Client: My target is a DNA polymerase subunit beta from Candidatus Desantisbacteria, possibly just one domain, and my binder is a nanobody.

Target sequence: MKDISIIKNENILEIVLEVAKKLENIFKNRLKNVILYGSYARGNYNKESDIDVMALVDISNEELSKYYGIVVDAIFDLEIEHGIIISVIKKNYQDYNKYLNILPFYKNVYNEGINIYGRN

Starting nanobody: EVQLQASGGGLVQAGGSLRLSCAASRSLDNLLREGWYRQAPGKQRELVASITVFGELIYPDSVKGRFAISRDNAENTVYLQMNSLKPEDTAVYYCNTRLGRRLSFWGQGTQVTVSS

The predicted pose of the binder on its target:
């Protein structure tokens, strides 16, 4: 994954750091990675582009579904403050690593993504 | 209100080293990142080093390998170790702390002068 220093827009950097901080408060030590992907990671975004974030969490995908509301609520304040849509996808850390070379979506996130939190 | 106290600047020969310090007046809630910027006469202020709340380090190519940023949480202090200094590193150096909700604080500048 790409290094965080590739993010040249300081406003975007600070938004994704705030997102990662909120996710850390929710998941604590079970949060393994926060990855910026999509157009903001590729550098081809515009004013209508969503910020796309993947959270890798040491929680089963079944259990993670119960966190949808709390994550949406935590991120909403940032969306209002910054006038931007922030899409957070949560995935089990072990499943991501197991299927990284098999599932095209995971492969794309790995190749294009920028690691914001956790071990690269 | 947070006050940042920058120190450690001075005159040094090319090839030399300096260590800058930036002490915060208190511990910082909602810290996002801390950094050092510099501004030479007639130039725009530029980032030279940054450390995120998660410990990730950011350096522009012009200083990578020569400068190192670090944080001492117990002392609320951020350091910039500058090695292999060049005349083009001559500038006023400013520390900066960024908190959530777009709050940002700047220290007073400290002059670094590198003689040839």

Where is the site?

Consultant: It centres on a helical face of the target, where Leu13, Leu17 and Ala20 lie among charged Glu10, Glu14, Glu18 and Lys21. Numbering runs sequentially along each chain, without an antibody scheme. All structures here are predicted, and every effect on binding comes from a computed interface score rather than a measurement.

Client: What does Arg98 to Lys do in the binder's CDR3?

Consultant: It is superior by the score and becomes the best design so far. Arginine forms salt bridges with target Glu10 and Glu14, while lysine keeps only the Glu14 bridge. Binder Tyr37 gains packing against target Glu10, and binder Arg102 a hydrogen bond to the backbone of target Glu81, so the benefit may come from neighbours settling better.

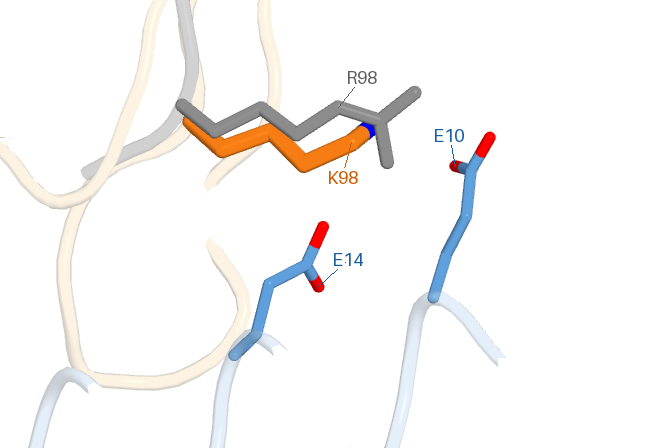
Arg98 to Lys, with the old side chain gray, the new one orange, and target Glu10 and Glu14 blue. In every panel, a dashed line is a polar contact in that particular model; some don't hold up in repeat predictions, and the text doesn't count them.

Client: And building on that with Arg101 to Gly and Arg102 to Gly?

Consultant: The score is about level, so both arginines stay. Position 102 loses its hydrogen bonds and packing with target Glu81 and His82, while 101, previously just grazing the target, gains a backbone hydrogen bond to its Glu18. These changes may offset each other.

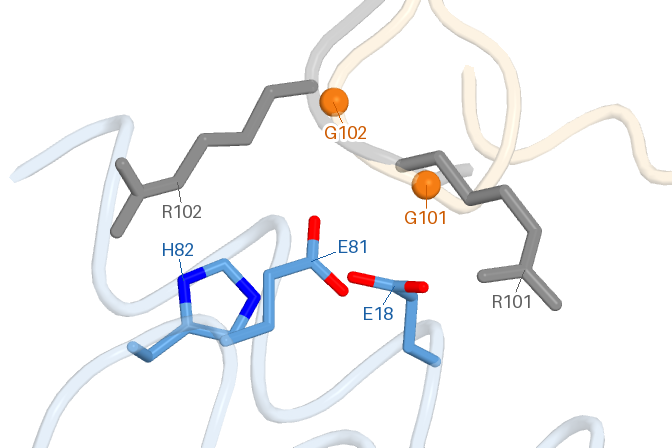
Arg101 to Gly and Arg102 to Gly, with target Glu18, Glu81 and His82.

Client: What about Arg33 to Ile in CDR1, with Ile58 to His in CDR2?

Consultant: That candidate is far inferior by the score, and has no reliable predicted placement. Arg33 normally pairs with target Glu10 and Glu14, which isoleucine cannot do, and Ile58 rests against target Ile4 and Ser5. Either mutation could be responsible.

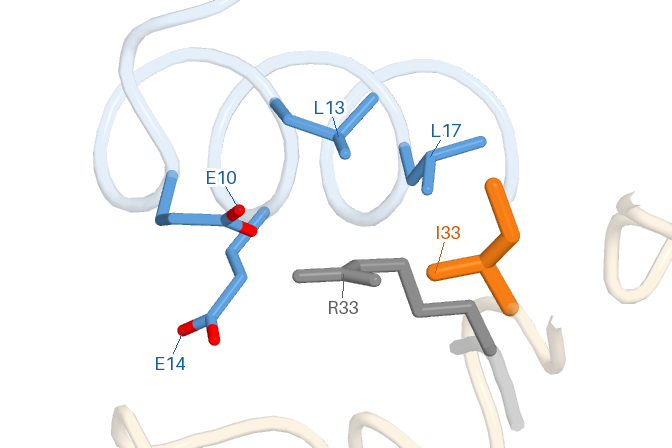
Arg33 to Ile, with target Glu10, Leu13, Glu14 and Leu17.

Client: How does Ile58 to Tyr fare alone?

Consultant: By the score, it is far inferior. The modelled complex is too uncertain to describe new contacts, but a large ring may not fit where isoleucine meets target Ile4 and Ser5.

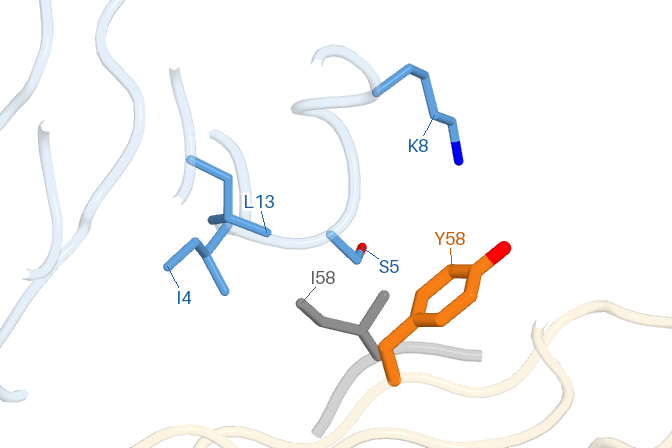
Ile58 to Tyr, with target Ile4, Ser5, Lys8 and Leu13.

Client: Suppose we pair Arg33 to Ser with Thr52 to Ser in CDR2?

Consultant: The pair is greatly inferior by the score, with no dependable binding arrangement. Serine lacks both Arg33's charge and its reach across target Leu13 and Leu17. At 52 it removes a methyl group from a residue lying against that same Leu17. Both losses plausibly matter, but they cannot be separated here.

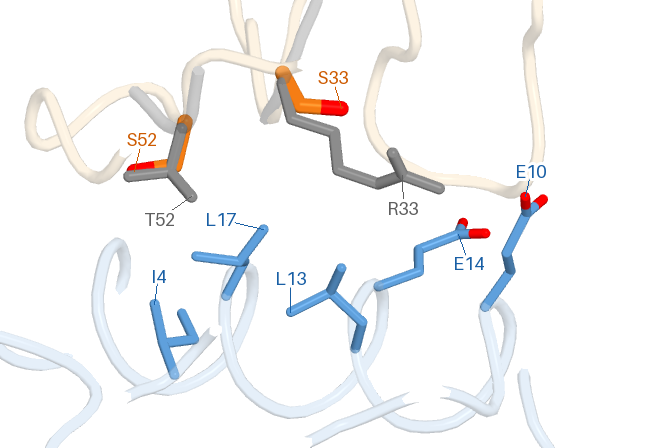
Arg33 to Ser and Thr52 to Ser, with target Glu10, Leu13, Glu14 and Leu17.

Client: What happens with Ile58 to Leu?

Consultant: It comes out inferior by the score. Leucine keeps the contact with target Ser5 but loses Ile4. The two side chains are equal in size, so the position of the branch probably matters.

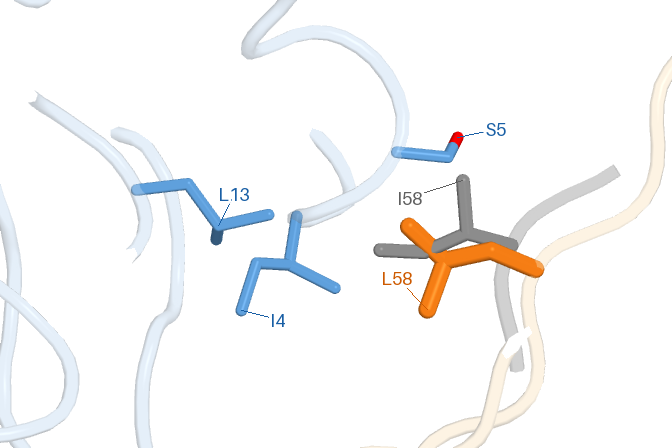
Ile58 to Leu, with target Ile4, Ser5 and Leu13.

Client: And Lys98 to Tyr?

Consultant: Tyrosine is far inferior by the score. It lies against target Glu14 and Glu18 and hydrogen-bonds to the latter, but the Glu14 salt bridge disappears. Binder Leu32 also trades target Leu17 for Lys21. The new contacts apparently cannot repay the lost charge and hydrophobic packing.

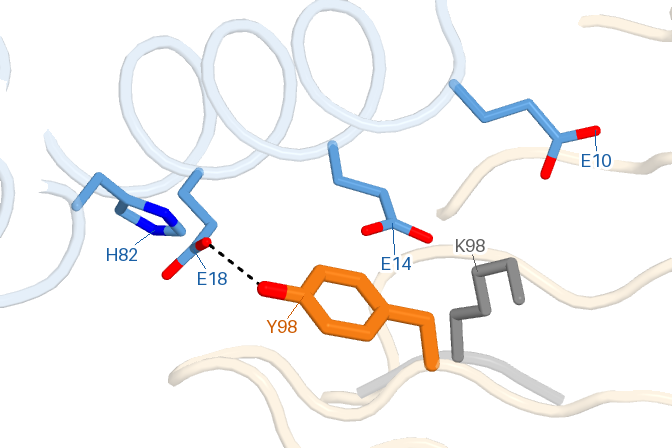
Lys98 to Tyr, with target Glu10, Glu14, Glu18 and His82.

Client: In CDR2, what does Phe54 to Asn do?

Consultant: It leaves the design far inferior by the score, with its placement unresolved. The phenylalanine ring covers target Leu17, Ala20, Lys21 and Tyr117, a largely nonpolar patch that a small, polar asparagine is unlikely to fill.

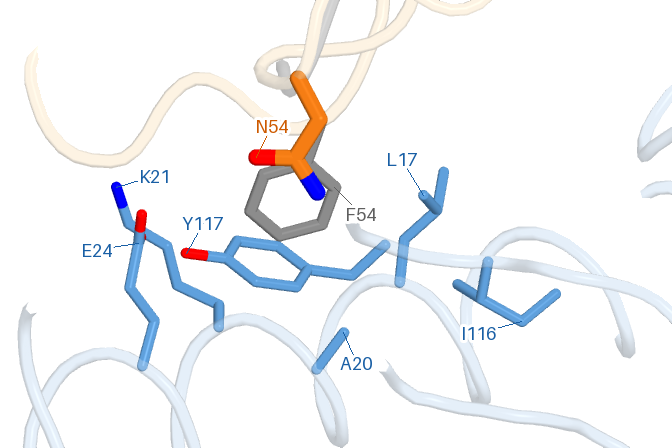
Phe54 to Asn, laid onto the earlier design's pose, with target Leu17, Ala20, Lys21 and Tyr117.

Client: How about Phe54 to Leu together with Thr52 to Ser?

Consultant: This candidate is also far inferior by the score, and yields no trustworthy structure. Both mutations shrink side chains that meet target Leu17. Leucine stays hydrophobic, so lost coverage is a plausible cause, though neither mutation is isolated.

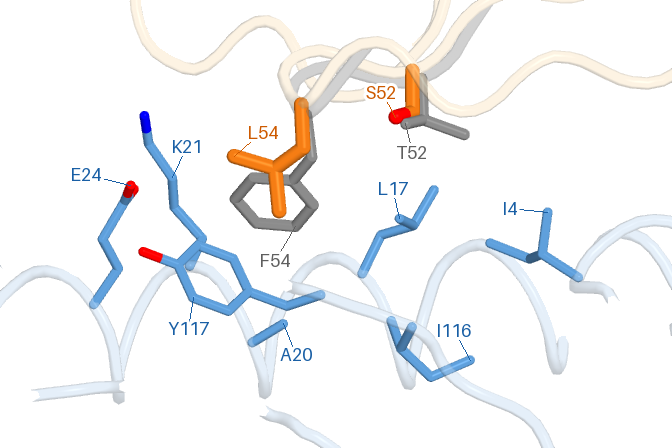
Phe54 to Leu and Thr52 to Ser, laid onto the earlier design's pose, with target Leu17, Ala20, Lys21 and Tyr117.

Client: What of Glu56 to Gln, in the same loop?

Consultant: Glutamine is superior by the score and joins Lys98 in the best design so far. Glutamate sits near target Asp3, another negative charge. The neutral amide keeps the packing against target Ile4, adds Ile116 and hydrogen-bonds to the backbone of Asn115. Relieved repulsion and new contacts probably both help.

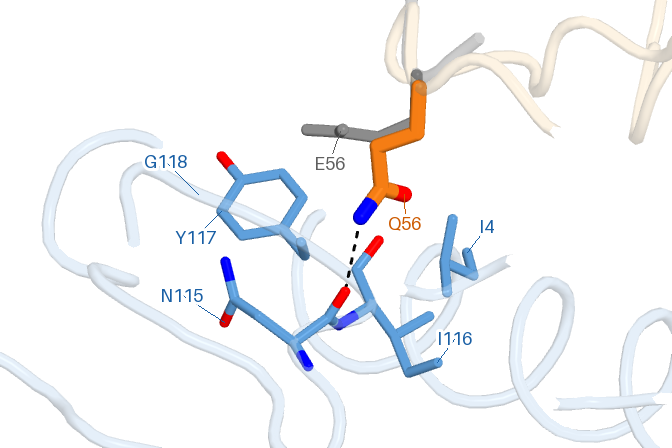
Glu56 to Gln, with target Ile4, Asn115 and Ile116.

Client: And Gly55 to Asp in CDR2, with Gly100 to Thr in CDR3?

Consultant: Together they are superior by the score, and both carry forward. Threonine settles against target Glu18, which glycine only brushes. Position 55 has no lasting target contact either way. The new packing is the visible explanation, but Asp55 could influence the loop's shape, so neither earns sole credit.

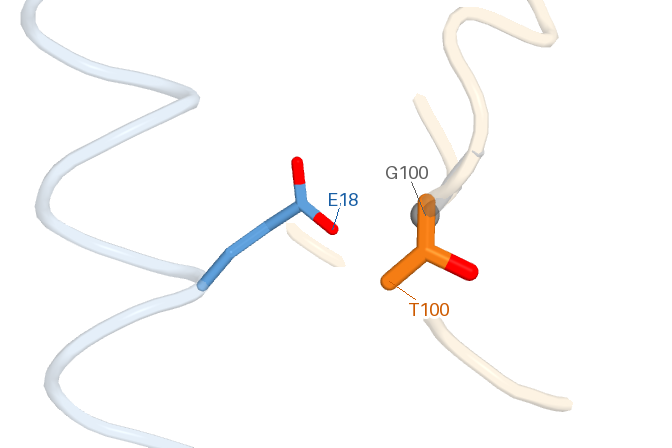
Gly100 to Thr, with target Glu18.

Client: What does Asn30 to Asp do in CDR1?

Consultant: The result is far inferior by the score. Aspartate turns a faint contact with target Lys21 into a salt bridge, but CDR3 rearranges. Binder Arg101 gains contacts along the target helix, while Thr100 leaves target Glu18 and Arg102 loses its hydrogen bond to target His82. Those shifts may outweigh the new bridge.

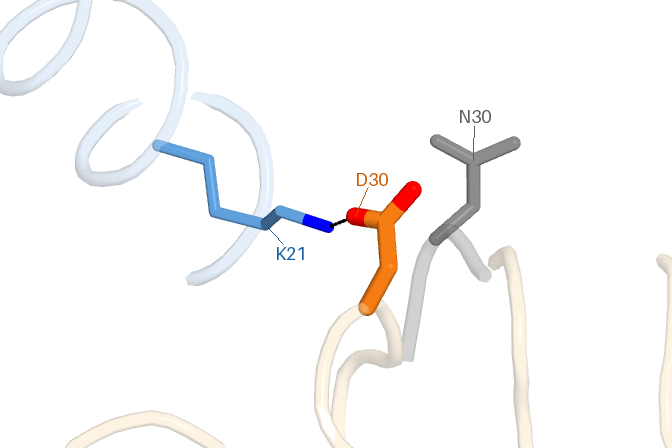
Asn30 to Asp, with target Lys21.

Client: How does Thr52 to Gly compare?

Consultant: It is far inferior by the score. Glycine has no side chain to rest on target Leu17, and binder Arg33 also loses its packing against target Glu10 and Leu17. Some polar contacts appear elsewhere, yet threonine seems necessary to hold this central cluster together.

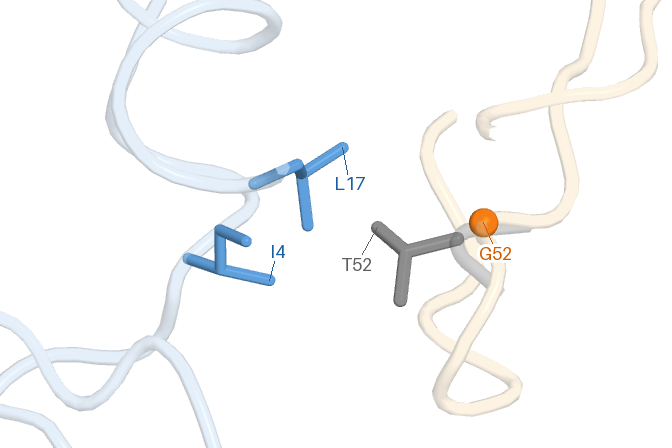
Thr52 to Gly, with target Ile4 and Leu17.

Client: And Arg101 to Gln?

Consultant: The score is essentially unchanged, so Arg101 stays. Either side chain only skims target Glu18 and Glu81, which may explain the tolerance. Binder Arg102 gains a hydrogen bond to the backbone of that Glu81, without evident benefit.

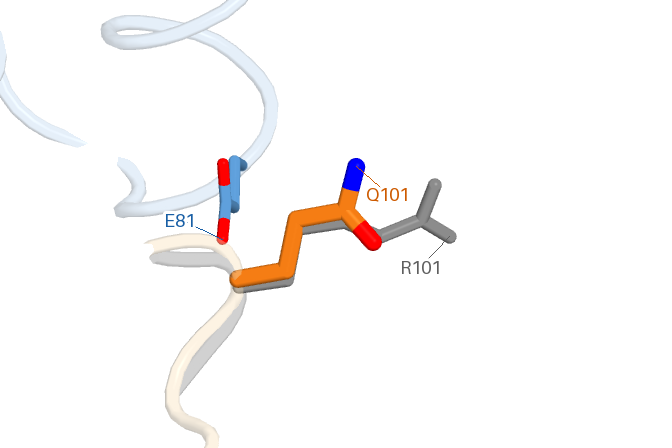
Arg101 to Gln, with target Glu81.

Client: What about Val53 to Thr in CDR2, with Lys98 to Arg?

Consultant: That combination is inferior by the score. Threonine meets target Lys21 as valine does. Arginine forms a salt bridge with target Glu14, where lysine by now only packs. However, binder Thr100 loses target Glu18, and the hydrogen bond to target His82 passes from binder Arg102 to Arg101. This fits the earlier preference for lysine, though Thr53 may contribute.

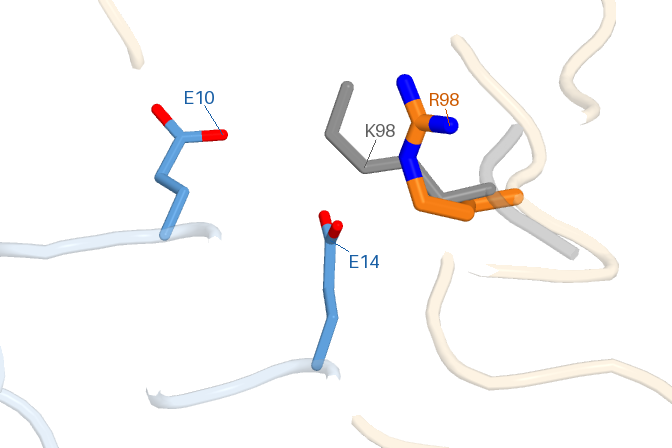
Lys98 to Arg, with target Glu10 and Glu14.

Client: And Leu32 to His in CDR1?

Consultant: By the score, histidine is far inferior. It hydrogen-bonds to target Glu14 and still touches Glu18, but gives up leucine's contact with Leu17. Binder Arg33 loses some packing too. A polar bond seems a poor substitute for hydrophobic contact here.

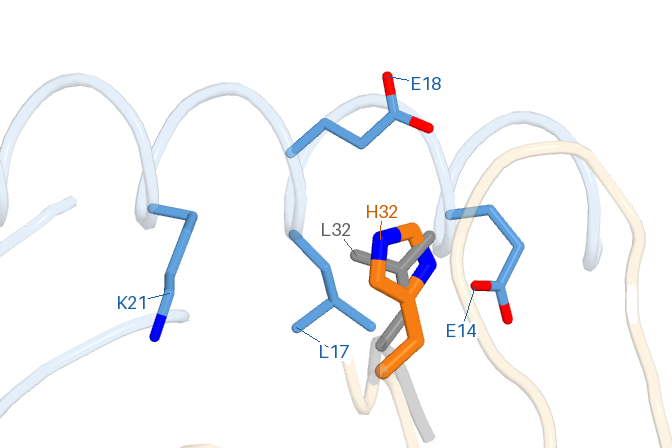
Leu32 to His, with target Glu14, Leu17, Glu18 and Lys21.

Client: Which design is best overall?

Consultant: The one carrying Gly55 to Asp, Glu56 to Gln, Arg98 to Lys and Gly100 to Thr. It is far superior to the start by the score, and its interface is predicted with confidence.

Final nanobody: EVQLQASGGGLVQAGGSLRLSCAASRSLDNLLREGWYRQAPGKQRELVASITVFDQLIYPDSVKGRFAISRDNAENTVYLQMNSLKPEDTAVYYCNTKLTRRLSFWGQGTQVTVSS

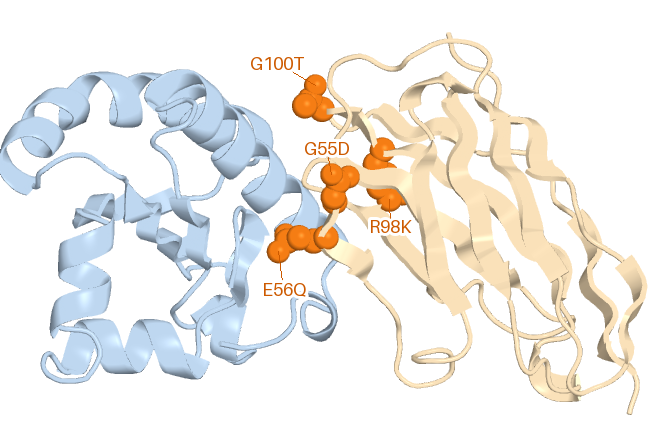
The whole final complex, with the target pale blue, the binder pale orange and the side chains that differ from the start as orange spheres.

Client: So what does this target want from a binder?

Consultant: The predictions favor close nonpolar cover of target Leu17, supplied by binder Leu32, Thr52 and aromatic Phe54, with branched Ile58 beside target Ile4 and Ser5. Facing target Glu10 and Glu14, they favor positive side chains, Arg33 and Lys98, alongside a hydrogen bond from framework Tyr37. Near target Asp3, neutral Gln56 is preferred to an acid. Binder Asp55 and Thr100 are favored as a pair, while position 101 appears tolerant.

They argue against shrinking the binder's central side chains, placing tyrosine at 58 or 98, or introducing aspartate at 30. An extra hydrogen bond or salt bridge need not improve predicted binding when existing packing is lost with it.